Side-chain changes in a nanobody against inhibitor of vertebrate lysozyme

The target is inhibitor of vertebrate lysozyme from Pseudomonas mangrovi.

Target sequence: MIAAWLAIASSAVSAAEAVDLRTLLANEEFRRSWQQLMQAEERLPEWIINLDGQSFPMQALEADGKRYLFGKLCEPERCSGERLFVLVDWDKDQAHALYVRLPEAMPADRAPSRYATLRWLGEPDALLQQVLQEQLAQEADWY

Starting nanobody, numbered sequentially along the chain: QVQLVESGGGLVQPGRSLRLSCAASGYTISGNPMAWYRQAPGKQRELVASIFSRDWTVYADSVKGRFTISRDNGKNTVYLQMNSLKPEDTAVYYCNVVVENYWGQGTQVTVSS

Predicted complex (target, then binder):
């Protein structure tokens, strides 16, 4: 008796060279915009300034009839502990971000949402803040 | 149903040029980010070039100045013009829809004496 197996092929994108937030820094207009944003902020880690943390492929998001490129990064050695969520205008000249930090020593029986420090970058309005928080809420074990 | 079909690959001598094409069907490329990747045997797939909504472009350092990504929205086709080809450019080249993660089947480029 031979059982029939349904094979589901999946494609994987190599994280090493995918189009991600760091890719955008090669564009002069985005690089200037990001650098200006970083200069207006204090005490940001280098992996945020250079967008060279552990990266994820870009996605498209739509909010209120406008499209955004969405990207996320995390701290290279503590991905669950520090995360960056970025919306870039579809035309690529304006960015808005949510920087999330957890304490290094967090109680194992507590939800991250109760201990996180949230920091807004690029002055996102209430709609964009809601969009970024919805992306954060999709992270595993956030509540 | 989205299809990306690459063409224009082949065997060429170093220093020569090739132009790759990526014809899209079931997806409008105009105003949407598109990319070319390549994968050499035994290596990870790497980004070669991207073109974004207002046609600004990004290139890997290894190809900057030699390769040009472009598109013809009327033909729904993305191009990669590859000049001054080197043996290290030998790879399978893939077209990609960045935000939807659609891939073509690839076209082989071999640069050898």
């Amino acid at each position: 008796m031979i059982a029939a197996w349904l094979a589901i092929a999946s494609s994987a994108v190599s994280a090493a060279e995918a189009v991600d937030l760091r890719t955008l820094l090669a564009n002069e207009e985005f690089r200037r915009s990001w650098q200006q944003l970083m200069q207006a902020e204090e005490r940001l880690p280098e992996w945020i300034i250079n967008l060279d943390g552990q990266s994820f492929p870009m996605q498209a998001l739509e909010a209120d009839g406008k499209r955004y490129l969405f990207g996320k990064l995390c701290e290279p050695e503590r991905c669950s502990g520090e995360r960056l969520f970025v919306l870039v205008d579809w035309d690529k000249d304006q960015a808005h971000a949510l920087y999330v930090r957890l304490p290094e020593a967090m109680p194992a029986d507590r939800a991250p949402s109760r201990y996180a420090t949230l920091r807004w970058l690029g002055e996102p309005d209430a709609l964009l803040q809601q969009v970024l928080q919805e992306q954060l809420a999709q992270e595993a074990d956030w509540y | 149903q989205v299809q990306l079909v690459e063409s224009g690959g082949g065997l060429v001598q170093p220093g020569r040029s090739l132009r790759l094409s990526c014809a899209a069907s079931g997806y409008t490329i105009s105003g949407n980010p598109m990319a070319w990747y390549r994968q050499a045997p035994g290596k990870q797939r790497e980004l070669v070039a991207s073109i974004f909504s207002r046609d600004w472009t990004v290139y890997a350092d290894s190809v900057k100045g030699r390769f040009t990504i472009s598109r013809d929205n009327g033909k729904n086709t993305v191009y990669l013009q590859m000049n001054s080809l080197k043996p290290e450019d030998t790879a399978v080249y893939y077209c990609n829809v960045v935000v939807e993660n659609y891939w073509g089947q690839g076209t082989q480029v071999t640069v050898s004496s």

All structures and binding outcomes here come from computation, not from experiment.

The first variant, V58I in the nanobody's CDR2, leaves predicted binding about the same. Valine rests against the target's helical residues T23 and A26, while the longer isoleucine meets T23 and L24. One small hydrophobic contact seems to substitute for another, and the starting design remains the current lead.

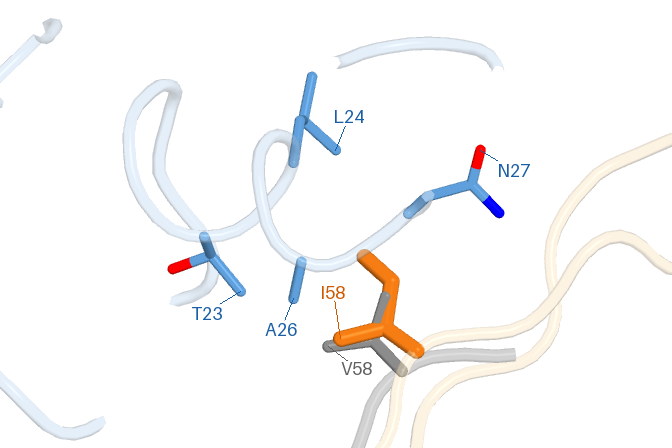
V58I beside target T23, L24, A26 and N27, with the old side chain gray, the new one orange and target residues blue. These views use one predicted model apiece and draw its polar contacts as dashes; only those that persist from model to model count as bonds in the text.

F52L, also in CDR2, brings a large predicted loss. The phenylalanine ring lies against target V19, L24, L69 and K92, a mostly hydrophobic patch. With leucine, the nanobody cannot be placed reliably on the target, perhaps because the smaller side chain cannot span that patch.

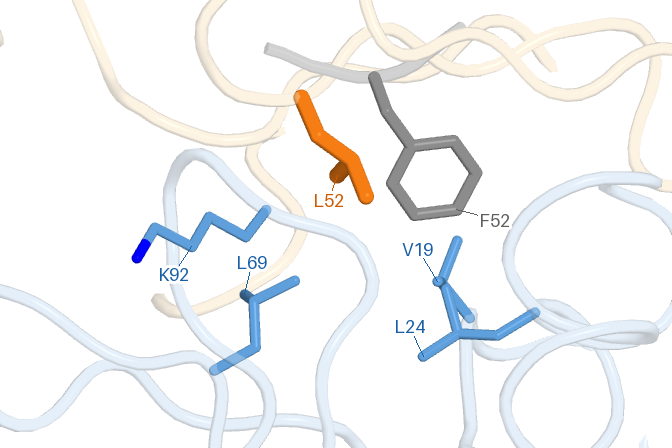
F52L with target V19, L24, L69 and K92.

For N101G in CDR3, the predicted effect is negligible. Neither asparagine nor glycine keeps a steady hold on the target, so there is apparently little to lose or gain. The change is not kept.

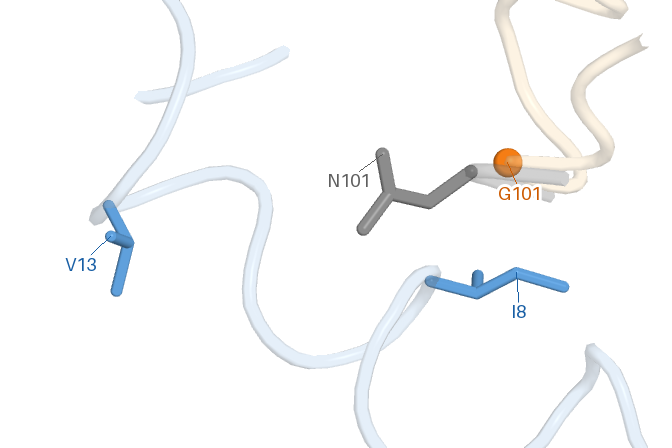
N101G with target I8 and V13.

A35V in CDR1 is expected to hurt. Both side chains only graze target V19, but nearby the nanobody's framework residue Y37 loses its hydrogen bond to the V19 backbone and its contact with target A18. The added bulk may shift the neighboring residues without making useful contact itself.

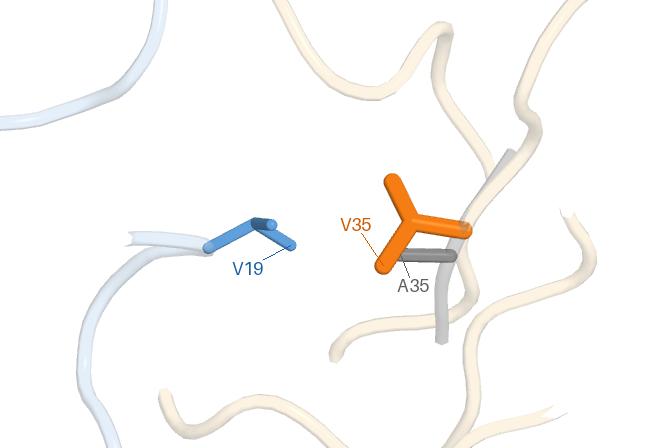
A35V next to target V19.

A35N+V99W gives a large predicted loss. In the current lead, A35 sits at the edge of target V19, and V99 in CDR3 lies against target Q59, A60 and W90. The variant has no dependable bound structure. A polar amide beside a valine could be unfavorable, as could a bulky indole in a valine's place, but the two effects cannot be separated.

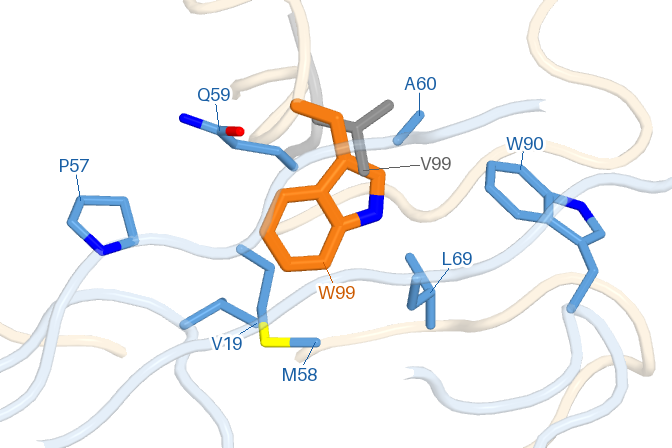
V99W laid onto the earlier design's pose, among target V19, P57, M58, Q59, A60, L69 and W90.

G31N+S53Q, in CDR1 and CDR2 respectively, produces a large predicted gain. Position 31 keeps the hydrogen bond from its own backbone to target W90. At 53, serine's hydrogen bonds to target K92 and the W90 backbone give way to glutamine lying against L69 and W90. The nanobody's neighboring R54 also gains hydrogen bonds to the target backbone at W90 and K92.

Glutamine's longer side chain may cover hydrophobic surface that serine leaves bare, though this variant alone cannot divide the credit. Both changes enter the current lead.

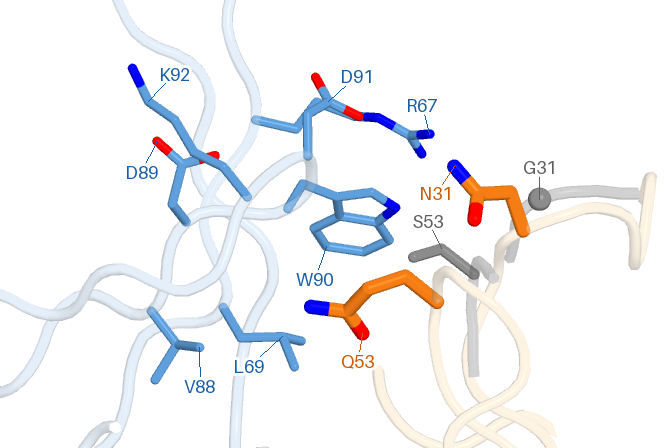
G31N+S53Q with target R67, L69, V88, D89, W90, D91 and K92.

R54L in CDR2 is expected to help. Arginine forms a salt bridge with target D93 and hydrogen bonds to the backbone of D89, W90 and K92. Leucine gives these up and nestles against D91, K92 and D93. Around it, the nanobody's N31 and Q53 gain hydrogen bonds to the target backbone at W90 and D89 respectively, and its N32 comes to rest on W90.

Charged residues have nonpolar carbons too, and an exposed salt bridge competes with water. Leucine may fit this loop well while letting its neighbors settle. R54L joins the current lead.

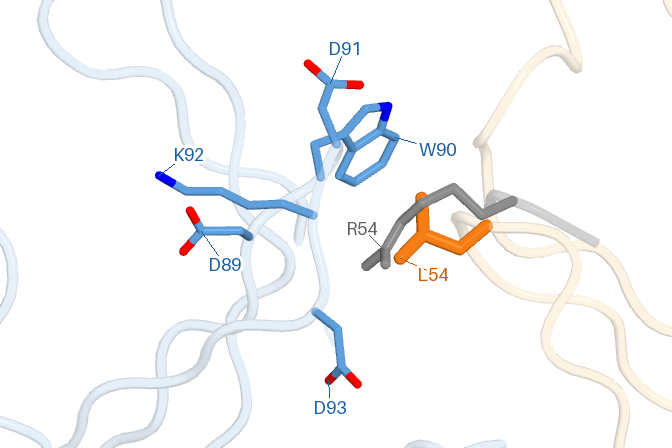
R54L beside target D89, W90, D91, K92 and D93.

With P33L+S50G, the predicted loss is large. P33 in CDR1 sits against target L69 and W90, whereas S50 in CDR2 just brushes V19 and T23. No trustworthy binding arrangement emerges for the variant. Removing a proline and adding a glycine can each loosen a backbone, so either might unsettle the binding surface.

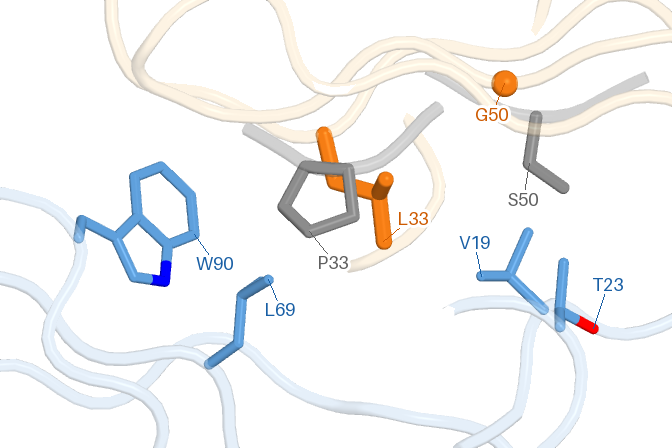
P33L+S50G with target V19, T23, L69 and W90.

L54I+Y102M is expected to hurt a great deal. Isoleucine retains target D91 and K92 but no longer reaches D93, and the nanobody's N31 and N32 lose interactions with target W90. Position 102 in CDR3 has no lasting target contact with either side chain. Isoleucine's branch close to the backbone may suit position 54 poorly, although an indirect effect of Y102M cannot be excluded.

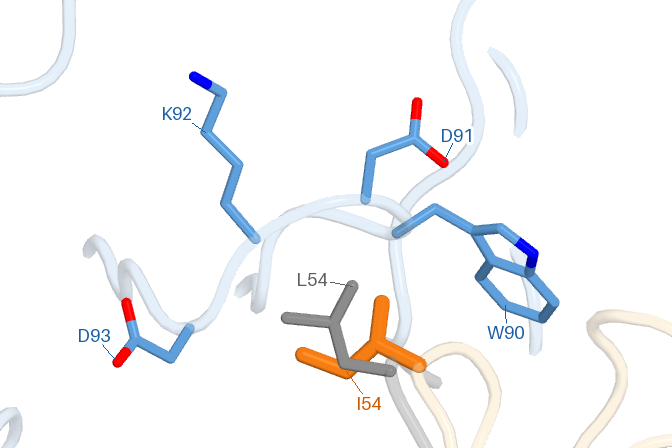
L54I beside target W90, D91, K92 and D93.

F52V+V99F results in a large predicted loss. In the current lead, F52 covers target V19, T23, L24 and L69, while V99 meets Q59 and A60. Exchanging ring and valine leaves the bound structure uncertain. The first site may be underfilled, the second crowded, or both.

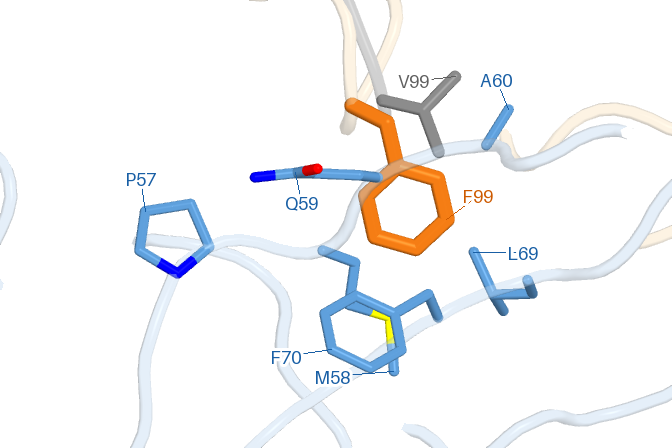
V99F laid onto the earlier design's pose, among target P57, M58, Q59, A60, L69 and F70.

Q53S, which restores the original serine, is expected to hurt badly. Serine touches target W90 and hydrogen bonds to its backbone, but lacks glutamine's contact with L69 and bond to the D89 backbone. The nanobody's N31 and N32 also lose interactions with W90. This single change shows that glutamine matters in the current lead, probably through its reach and its support of neighboring contacts. It does not tell us what G31N contributes.

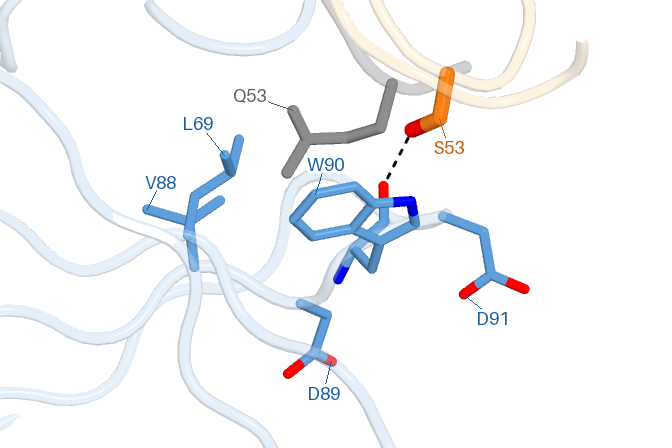
Q53S with target L69, V88, D89, W90 and D91.

F52V alone causes a large predicted loss. Without the ring across target V19, T23, L24 and L69, no convincing complex forms in the model. As with leucine, being hydrophobic seems insufficient without the size and flat shape. This change could by itself account for the result of F52V+V99F, so that pair says little about phenylalanine at 99.

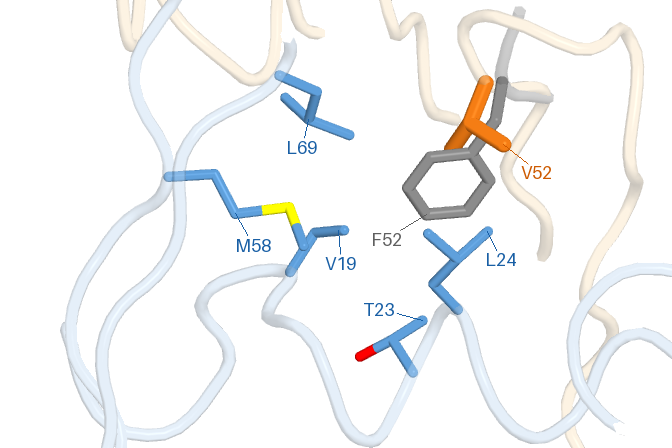
F52V laid onto the earlier design's pose, among target V19, T23, L24, M58 and L69.

For L54E, the outcome is a predicted loss. Glutamate keeps none of leucine's steady contacts with target D91, K92 and D93, and the nanobody's N31 and N32 again lose interactions with W90. Repulsion from the aspartates is plausible. Since positively charged arginine also trails leucine, a close nonpolar fit may matter more here than matching charge.

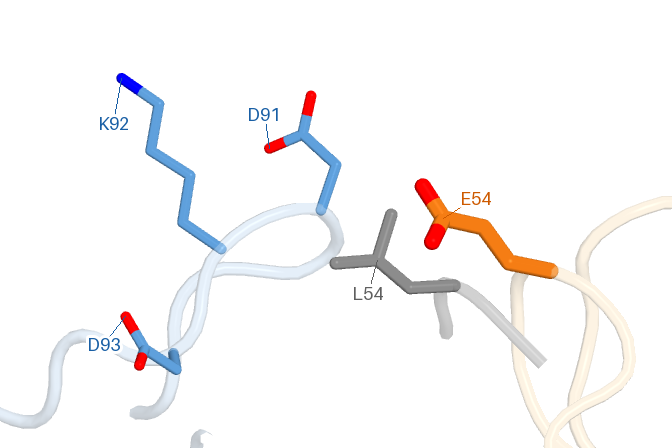
L54E beside target D91, K92 and D93.

F52L+V58K is expected to hurt severely. It removes the ring from the target's hydrophobic patch and puts a long, charged side chain where valine meets target T23, A26 and N27. How the variant would dock is unclear. F52L was already very costly in the starting design, so lysine's share is unknown.

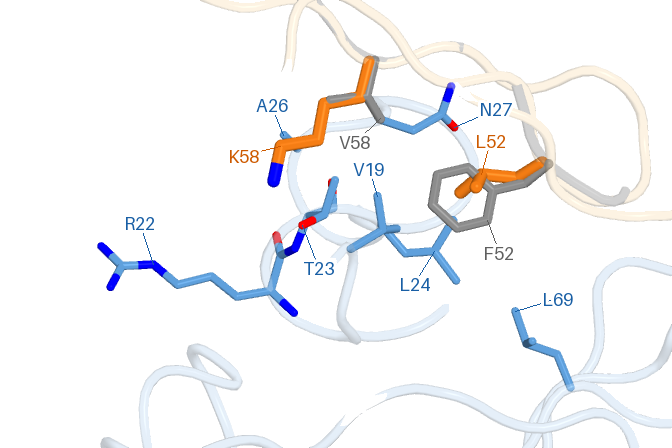
F52L+V58K laid onto the earlier design's pose, with target V19, R22, T23, L24, A26, N27 and L69.

A large predicted loss follows S50K+F52I. The small CDR2 serine that skims target V19 and T23 becomes a lysine, and the ring beside it becomes isoleucine. The model settles on no reliable complex. Lysine may be hard to accommodate, but the result also fits the other replacements of F52.

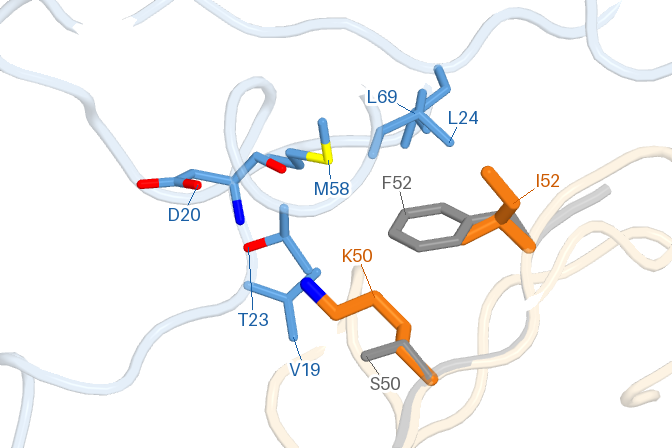
S50K+F52I laid onto the earlier design's pose, with target V19, D20, T23, L24, M58 and L69.

V99G in CDR3 carries a large predicted loss. Valine sits against the target's strand residues Q59 and A60, while glycine makes only glancing contact with M58 and Q59. Deleting the side chain probably leaves a gap and may make the loop more flexible.

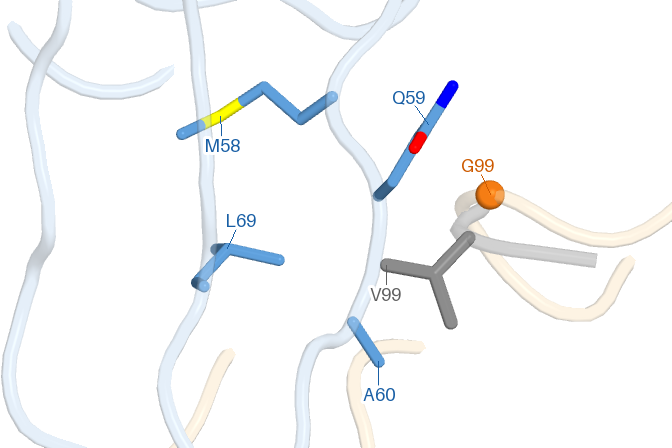
V99G with target M58, Q59, A60 and L69.

The best design overall carries G31N+S53Q+R54L. It shows a large predicted gain over the start, and its interface is modelled with confidence.

Final nanobody: QVQLVESGGGLVQPGRSLRLSCAASGYTISNNPMAWYRQAPGKQRELVASIFQLDWTVYADSVKGRFTISRDNGKNTVYLQMNSLKPEDTAVYYCNVVVENYWGQGTQVTVSS

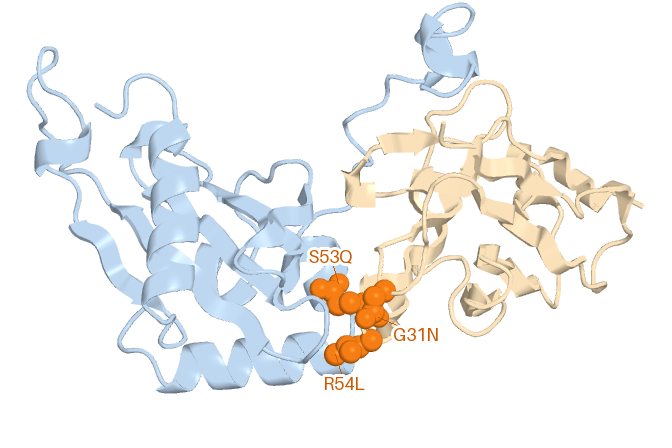
The whole final complex, with the target pale blue, the nanobody pale orange and the side chains that differ from the start as orange spheres.

Against this target, the predictions favor phenylalanine at nanobody position 52, covering target V19, T23, L24 and L69. They favor glutamine at 53, long enough to meet target L69 and W90 and hydrogen bond to the D89 backbone, and leucine at 54 against the target's D91 to D93 loop. At 99, valine supplies a compact hydrophobic contact with target Q59 and A60. Valine and isoleucine serve about equally at 58.

The nanobody's N31, N32 and P33 gather around target W90, its W56 spreads across target L24, N27, E29, F30, V88 and D93, and its Y37, L47 and V98 meet target E17 or V19. These are part of the modelled interface, but none was changed alone, so their individual worth is unknown.

The predictions argue against smaller aliphatic side chains at nanobody position 52, serine at 53, glutamate or arginine in place of leucine at 54, glycine at 99 and extra bulk at 35. Even along the target's charged loop, they favor a side chain that fits closely over one that offers a salt bridge.